Interviewer: The target is the chaperone modulator CbpM from Gammaproteobacteria: MANPNLEQLSGLLLDHAQTLSLAELCRCCAIPAEQVLIMVEQGIIEPQETRITTSRWVFASPQILRLKAAMRLQHDLGINIAGAALALDLLDEVKQLRQQLKAYQRRLDTIEAHE

The starting antibody Fv, numbered sequentially along each chain, is: VH: QVQLQESGPGLVKPSETLSLTCTVSGGSISDVSYYWGWIRQPPGKGLEWIGSINHTGSTYYNPSLKSRVTISVDTSKNQFSLKMNSMTAADTAVYYCARIEVYATRGGRIRLHFVFEYWGQGTLVTVSS VL: QSALTQPPSVSGAPGQRVAISCTGSSANIGAGNVVHWYQQLPRTAPKLLIYGNSDRPSGVPDRFSGSQSGTSASLVITGLQPEDEADYFCQSNDDFLRATVFGTGTKVTVL

Here is the predicted structure of the unmutated complex.
């Protein structure tokens, strides 16, 4: 069974809680604050504001989901945090390119229909 | 509101060990966001950071004092402690405990800085024969 | 030799502006390490006044401001009031000493 704290974190996101503090994130994901800081350094996640003390950091739902994805990549692929960061960046780029391709196809369909 | 209170002897003989305890109330020493620190101030002089500890027992010490300083934490009592060996007259000071916020900066890597957010009232420790 | 040097004292009349320098080096402020400031009223513990060069904690009046340039930082008090009479200390990390260090301290006297 996956980590029960990860399942509980998903429930928190559905319960209208829009943000988690650093302490809440660490508790729910069962990871130390030092590891969350490394994930911020690597660009995996980003708090809403960085120019404040870390006790005041909050992480919105998309950032929390990226944390879960990074943890799964590390576990499932046996890669380090830097590898997970690269994988997430590449997946984002593929998604973006696919969206652009769909948009270009719709524009082409529209042009051909007016001919 | 978090509050910190130092306790321990006010008089220590030369060469003996100072032992101080800081009791935290209105907050939890187990909070992963914070470090807990000791700072001292000789009478009429400036401030010197001694060391810091988090709830897992991870420590940072001032290298100038490290050889004779031990900081420990007891999360069940909501306390952390300072021991300093081989006390001399130069160690006479007001000793403060403090809650430490971590301030992060970015410049390639995240750099962590201690911010001494809340301080205890301080306790005078005199080293005298 | 202290890693962070401050003038021993500064003074001003009520309502005036005073500035307190914190002079460091390439090992601390010049390495990009931020500066924090503390106010110590007579016979009391220090109180956090400014953190991260220029940010004020809740409850600190906006007449206190901080800045950093090069290897130095400055605390400015505008509209000086009698209750501002205190000792002020800067703090920063020093990469050579591998420690967080406090400045030498500045007594502010209100005339």
């Amino acid at each position: 069974m996956a980590n029960p704290n990860l399942e509980q974190l998903s429930g928190l996101l559905l319960d209208h809680a829009q943000t988690l503090s650093l302490a809440e994130l660490c508790r729910c994901c069962a990871i130390p604050a030092e590891q969350v800081l490394i994930m911020v350094e690597q660009g995996i996640i980003e708090p809403q504001e960085t120019r404040i003390t870390t006790s005041r950091w909050v992480f919105a739902s998309p950032q929390i989901l990226r944390l879960k994805a990074a943890m799964r990549l590390q576990h499932d692929l046996g890669i380090n945090i830097a590898g997970a960061a690269l994988a997430l960046d590449l997946l984002d780029e593929v998604k973006q390119l696919r969206q652009q391709l769909k948009a270009y196809q719709r524009r082409l369909d529209t042009i051909e229909a007016h001919e | 509101q978090v509050q910190l209170q130092e306790s321990g002897p006010g008089l220590v003989k030369p060469s003996e060990t100072l032992s101080l305890t800081c009791t935290v109330s209105g907050g939890s020493i187990s909070d992963v966001s914070y470090y807990w620190g000791w700072i001292r101030q000789p009478p009429g002089k400036g401030l010197e950071w001694i060391g810091s500890i988090n709830h897992t027992g991870s420590t940072y010490y001032n290298p100038s004092l490290k050889s004779r300083v031990t900081i420990s934490v007891d999360t069940s009592k909501n306390q952390f402690s300072l021991k300093m060996n081989s006390m001399t007259a130069a160690d006479t000071a007001v000793y403060y405990c403090a809650r430490i916020e971590v301030y992060a900066t970015r410049g390639g890597r995240i750099r962590l800085h201690f911010v001494f957010e809340y301080w205890g009232q301080g306790t005078l420790v005199t080293v005298s024969s | 030799q202290s890693a962070l040097t401050q003038p021993p004292s500064v003074s001003g009349a009520p309502g005036q502006r005073v500035a307190i320098s914190c002079t460091g080096s390439s090992a601390n402020i010049g390495a990009g390490n931020v500066v924090h400031w503390y106010q110590q009223l007579p016979r009391t513990a220090p109180k956090l006044l400014i953190y991260g060069n220029s940010d004020r904690p809740s409850g600190v009046p906006d007449r206190f401001s901080g800045s950093q340039s090069g290897t130095s930082a400055s605390l400015v008090i505008t509209g000086l009031q009698p209750e501002d009479e205190a000792d002020y200390f800067c703090q920063s990390n020093d990469d050579f000493l591998r420690a967080t260090v406090f400045g030498t301290g500045t007594k502010v006297t209100v005339l």

Designer: All the structures and binding effects we discuss are computed predictions, not measurements.

Interviewer: With H: and L: marking the antibody's heavy and light chains, and target residues unprefixed, can I order H:D31→M + H:E101→Y without losing binding?

Designer: No, binding likely drops. H:D31 in CDR-H1 has no stable contact, while H:E101 in CDR-H3 hydrogen-bonds to T53 and S55. The variant cannot be placed reliably on the target. Losing those bonds may matter, but the two swaps can't be separated.

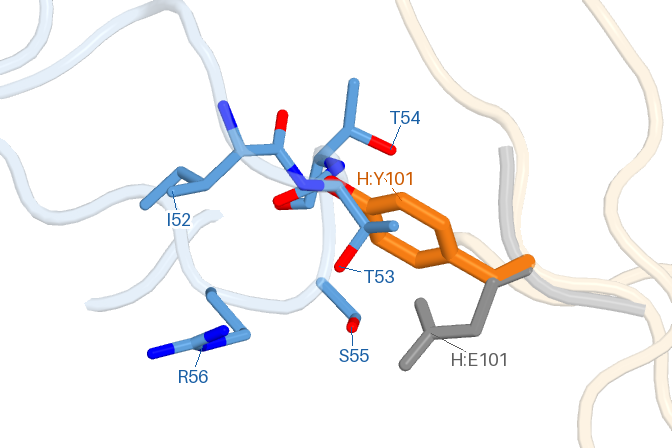
H:E101→Y, overlaid on the earlier pose near T53, T54 and S55, with the old side chain gray, the new one orange and target residues blue. Each close-up shows one of several predicted models, with close polar atoms joined by dashes; the text goes by what most predictions agree on, which may be fewer bonds.

Interviewer: How would you classify H:Y34→W?

Designer: As affinity-reducing, by prediction. This CDR-H1 tyrosine rests against S55. With tryptophan the binding mode becomes uncertain, perhaps because the larger ring fits poorly.

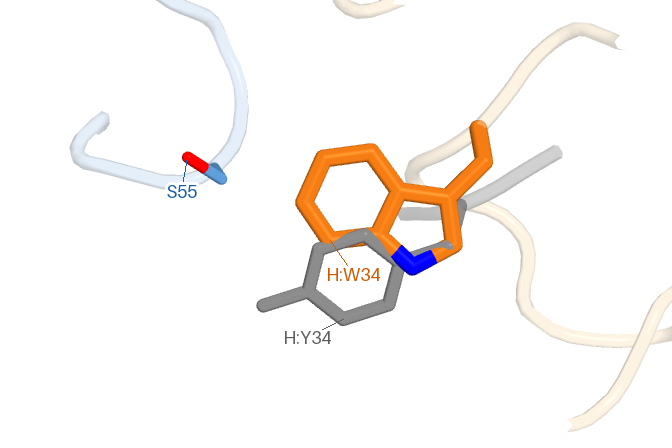
H:Y34→W beside target S55.

Interviewer: Does H:Y34→S help or hurt?

Designer: It is predicted to hurt. Serine keeps a hydroxyl but gives up the ring that meets S55, and again no dependable placement emerges. With larger and smaller both faring worse, I infer that tyrosine's shape suits this spot.

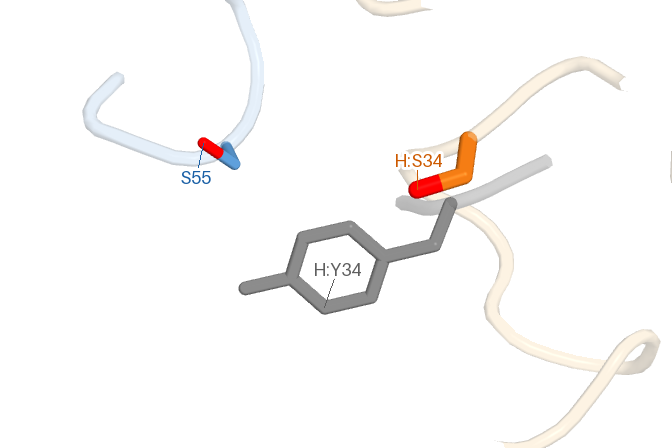
H:Y34→S beside target S55.

Interviewer: Is H:L112→Y a safe order?

Designer: Yes, predicted binding improves greatly. In CDR-H3, leucine touches only L37. Tyrosine keeps that contact, reaches W57 and hydrogen-bonds to the L37 backbone, so it plausibly suits a greasy patch with a polar anchor. H:A104 also gains a backbone-to-backbone bond with I52, although H:E101 loses its bond to T53 and H:I110 its contact with E41. This becomes the reference, our best design so far.

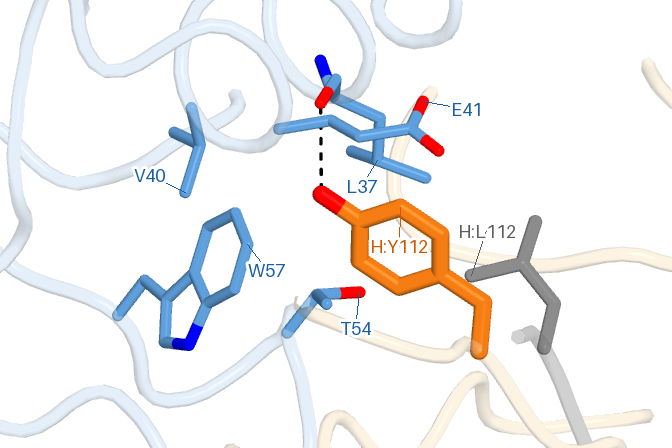
H:L112→Y among target L37, V40, E41, T54 and W57.

Interviewer: What class does H:Y60→F fall into?

Designer: Neutral, in the prediction. This CDR-H2 tyrosine only grazes E34, and phenylalanine makes no lasting contact, so the hydroxyl seems to contribute little. The reference stays.

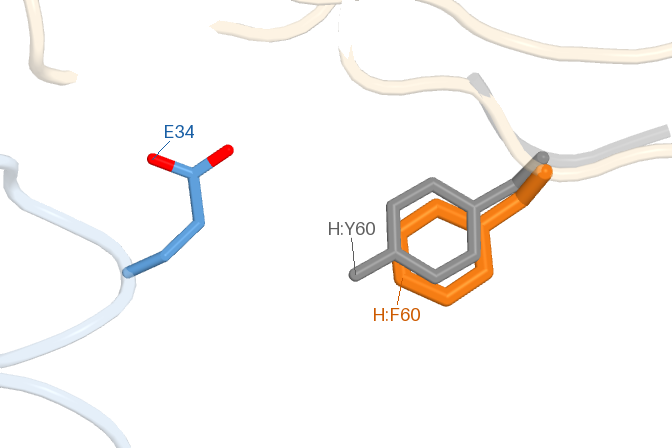
H:Y60→F near target E34.

Interviewer: Does L:V34→Y in CDR-L1 help or hurt?

Designer: It hurts predicted binding. Valine has no regular target contact, whereas tyrosine lies against R51 and hydrogen-bonds to it. H:R106 also gains contact and a hydrogen bond with T50. These additions don't explain the decline, and we keep valine.

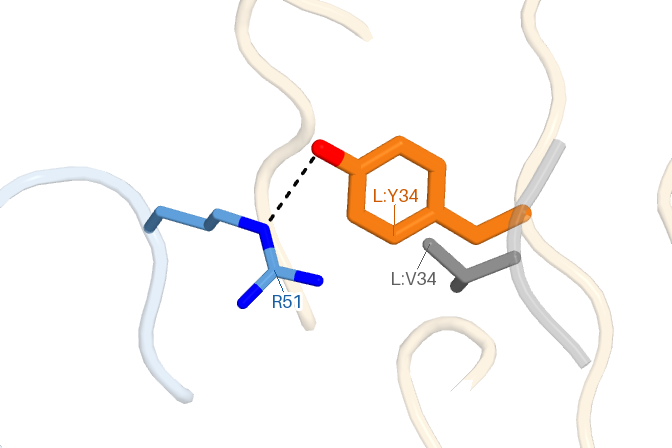
L:V34→Y beside target R51.

Interviewer: Can I order H:R106→L without worrying?

Designer: No, binding is expected to fall. This CDR-H3 arginine just brushes E46 and T50. Leucine settles against T50 and H:I110 regains E41, but the backbone bond between H:A104 and I52 disappears. That may be the costlier change.

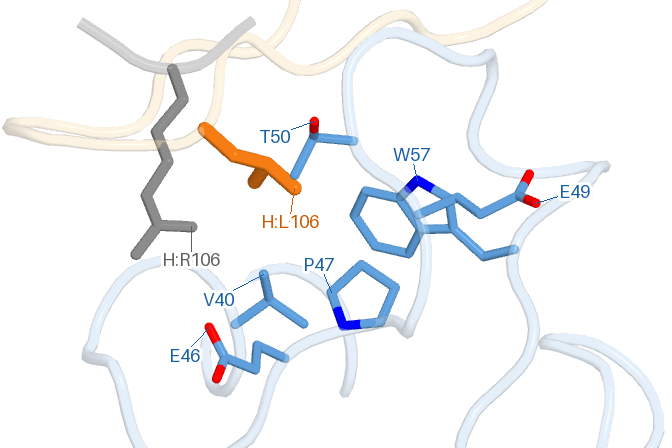
H:R106→L near target E46, T50 and W57.

Interviewer: Classify H:Y35→K + H:Y112→G for me.

Designer: Strongly affinity-reducing, as modelled. H:Y35 in CDR-H1 hydrogen-bonds to E34, and H:Y112 holds L37 and W57. With both rings gone, there is no trustworthy docked structure. Lysine could in principle pair with E34, but this step can't tell us what either swap does alone.

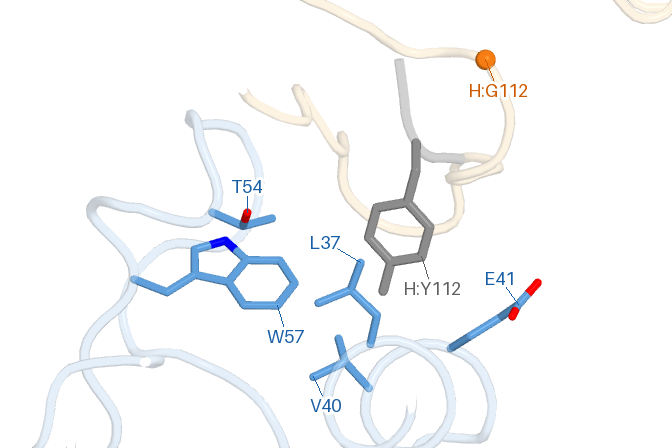
H:Y112→G, overlaid on the earlier pose near target L37, T54 and W57.

Interviewer: Does H:Y112→E on its own help or hurt?

Designer: It should hurt badly. The ring that covers L37 and W57 and bonds to the L37 backbone is gone, and the complex is no longer predicted with confidence. A carboxylate probably suits neither those hydrophobic residues nor nearby E41.

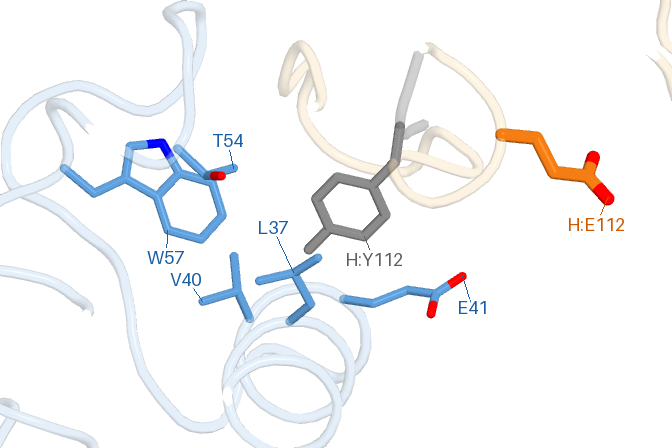
H:Y112→E, overlaid on the earlier pose near target L37, E41 and W57.

Interviewer: Could I order H:H55→Y + H:Y60→K and keep binding?

Designer: Yes, binding should improve. Both lie in CDR-H2. Histidine has no stable contact, but tyrosine reaches the A33 backbone with a hydrogen bond. Lysine gives up the faint touch of H:Y60 on E34 and finds no steady partner. The new bond is an appealing explanation, though the swaps arrive together. Both enter the reference.

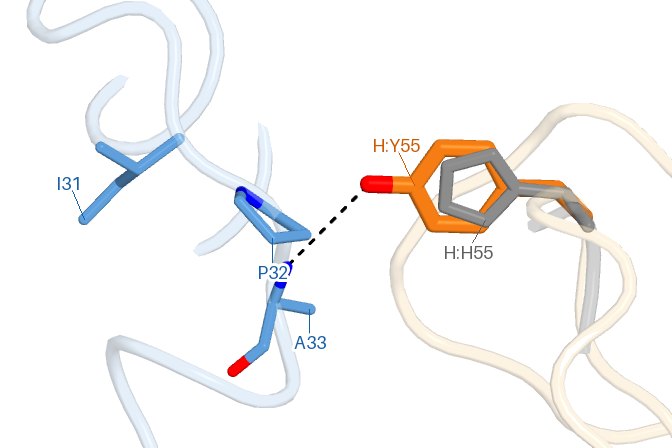
H:H55→Y beside target I31, P32 and A33.

Interviewer: Where does H:S33→T fall?

Designer: It is computed to be neutral. This CDR-H1 serine sits against S55. Threonine, with its extra methyl, touches L22 as well, while H:Y112 loses a contact with T54. Either small side chain seems acceptable, and serine stays.

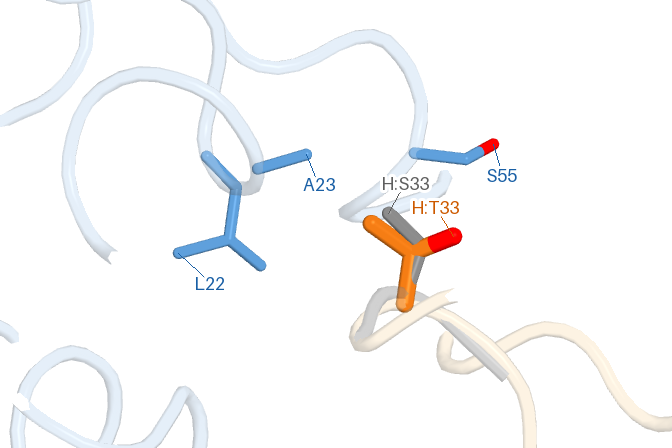
H:S33→T near target L22, A23 and S55.

Interviewer: Is H:V32→D a help or a hindrance?

Designer: A predicted hindrance. Valine in CDR-H1 nestles against A23, C26 and A33. Aspartate retains only C26, and the bond from H:Y55 to A33 goes too. This nonpolar patch likely offers a charge nothing in return for the water it displaces.

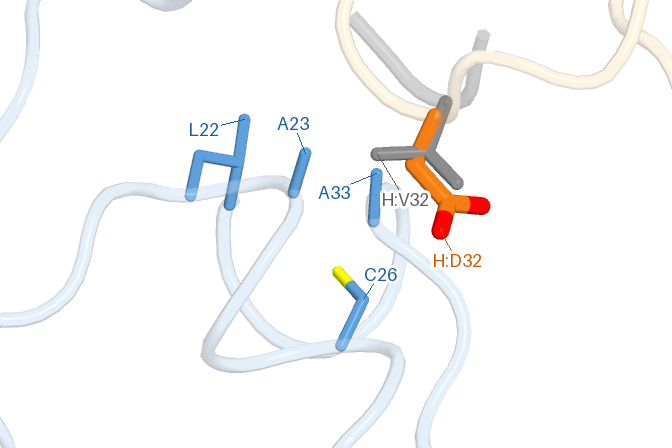
H:V32→D among target L22, A23, C26 and A33.

Interviewer: Can I order H:Y103→L without losing binding?

Designer: Yes, binding is expected to rise. In CDR-H3, tyrosine lies along R51, I52 and T53. Leucine keeps I52 and T53 but lets go of R51, and H:V32 picks up L22. The smaller side chain may let the antibody seat better, though the contacts don't establish that. This is the new reference.

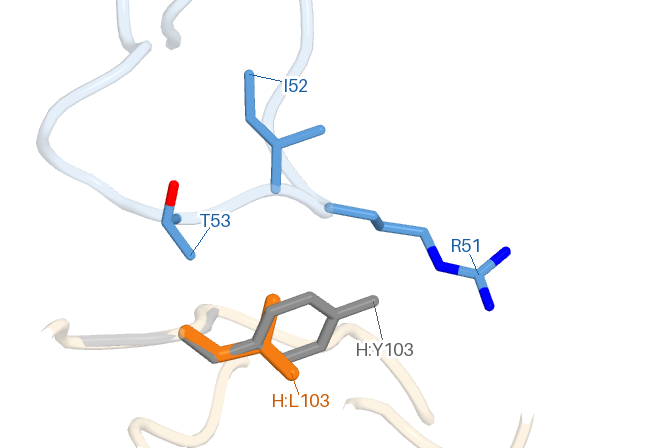
H:Y103→L beside target R51, I52 and T53.

Interviewer: How do you classify H:Y112→R?

Designer: As sharply affinity-reducing in the model. Arginine still touches L37 and forms a salt bridge with E34, and H:V102 gains a backbone hydrogen bond to T54. But tyrosine's W57 contact and L37 backbone bond vanish, along with the links from H:V32 to L22, H:Y55 to A33 and H:S58 to E34. Apparently neither charge can substitute for this ring.

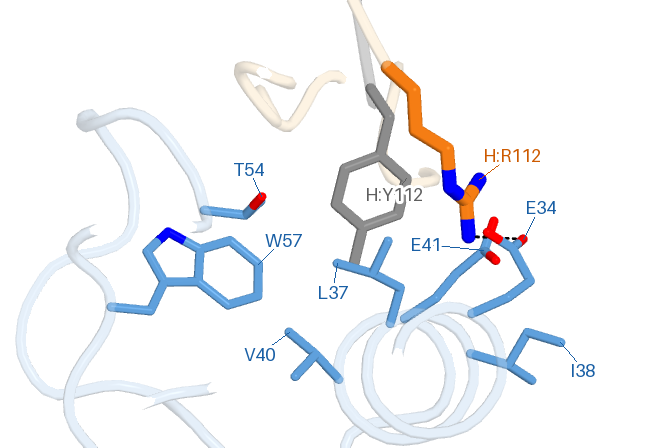
H:Y112→R among target E34, L37, E41 and W57.

Interviewer: Does H:V102→N help or hurt?

Designer: The prediction says it hurts. Both residues pair their CDR-H3 backbone with that of T54, but only valine also fits snugly against that residue. This suggests that the nonpolar side chain matters beyond the backbone bond.

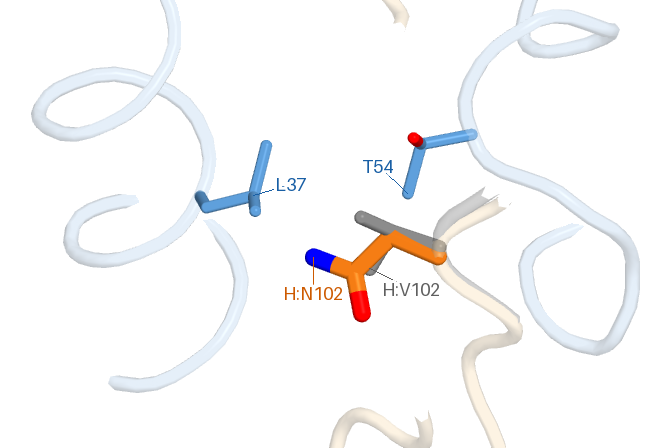
H:V102→N near target L37 and T54.

Interviewer: Is H:R106→S safe to order?

Designer: Yes, binding should hold steady. In the current reference, arginine forms a salt bridge with E46 and leans on R51. Serine keeps only the R51 contact, so the bridge appears dispensable. Leucine's earlier cost may therefore reflect the disturbed H:A104 bond more than the missing charge. Arginine stays.

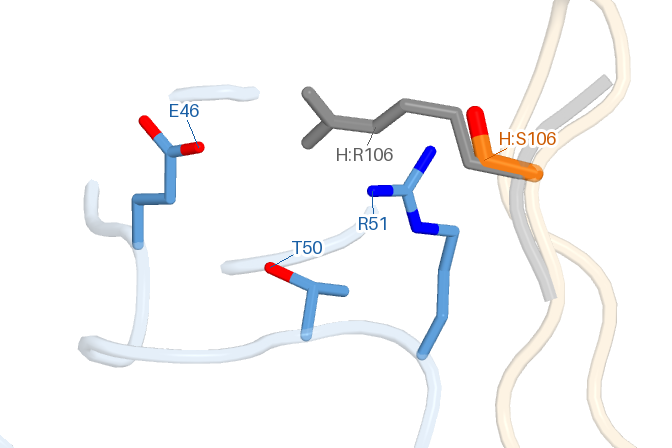
H:R106→S near target E46, T50 and R51.

Interviewer: And how would you classify H:Y55→F?

Designer: As affinity-reducing, going by the prediction. Removing just the hydroxyl removes the bond to the A33 backbone. The ring has no persistent contact left, and H:V32 loses L22. That supports a real role for this hydroxyl, though it doesn't tell us what H:Y60→K contributes.

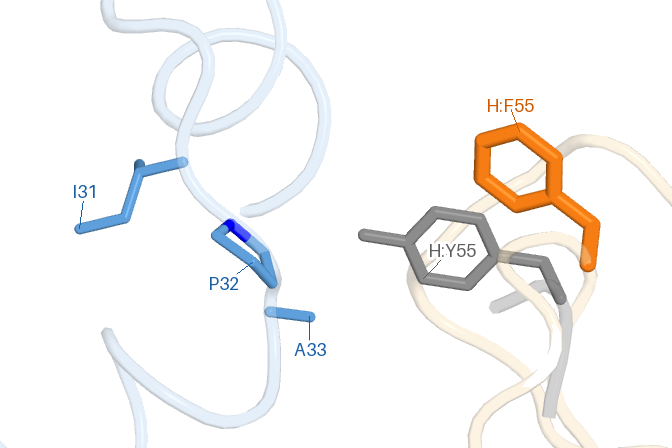
H:Y55→F beside target I31, P32 and A33.

Interviewer: Which design comes out best overall?

Designer: The one carrying H:H55→Y + H:Y60→K + H:Y103→L + H:L112→Y. It is predicted to bind far better than the start, with a confidently modelled interface.

Its sequence is: VH: QVQLQESGPGLVKPSETLSLTCTVSGGSISDVSYYWGWIRQPPGKGLEWIGSINYTGSTKYNPSLKSRVTISVDTSKNQFSLKMNSMTAADTAVYYCARIEVLATRGGRIRYHFVFEYWGQGTLVTVSS VL: QSALTQPPSVSGAPGQRVAISCTGSSANIGAGNVVHWYQQLPRTAPKLLIYGNSDRPSGVPDRFSGSQSGTSASLVITGLQPEDEADYFCQSNDDFLRATVFGTGTKVTVL

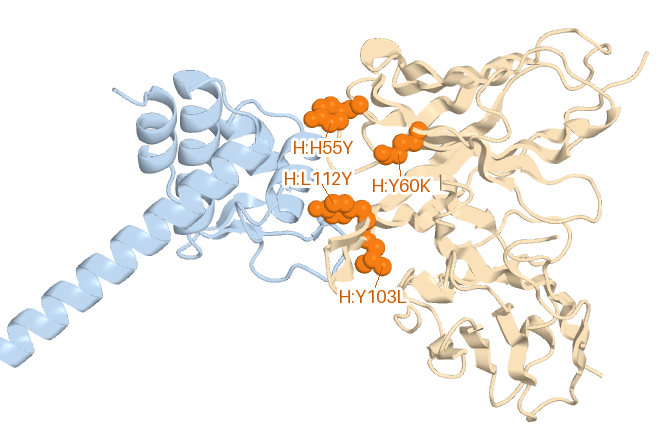
The whole final complex, with the target pale blue, the binder pale orange and side chains that differ from the start as orange spheres.

Interviewer: So what does this target want from a binder?

Designer: The predictions favor an interface carried by the heavy chain, above all by tyrosine at H:112, covering L37 and W57 while bonding to the L37 backbone. They also favor tyrosine at H:55 for the A33 backbone and at H:34 against S55. Nonpolar side chains suit three more spots: valine at H:32 for L22, A23 and A33, valine at H:102 for T54, and leucine at H:103 for I52 and T53.

The best model also pairs the backbones of H:V102 with T54 and H:A104 with I52. H:Y35, H:N54 and H:S58 hydrogen-bond to E34, and H:E101 to S55, though none of these four is tested alone. There is some latitude at H:33, H:60 and H:106.

The predictions argue against a charge at H:112, aspartate at H:32, asparagine at H:102, resizing H:Y34 or removing the H:Y55 hydroxyl. They also disfavor leucine at H:106 and tyrosine at L:34, where new contacts come with weaker predicted binding.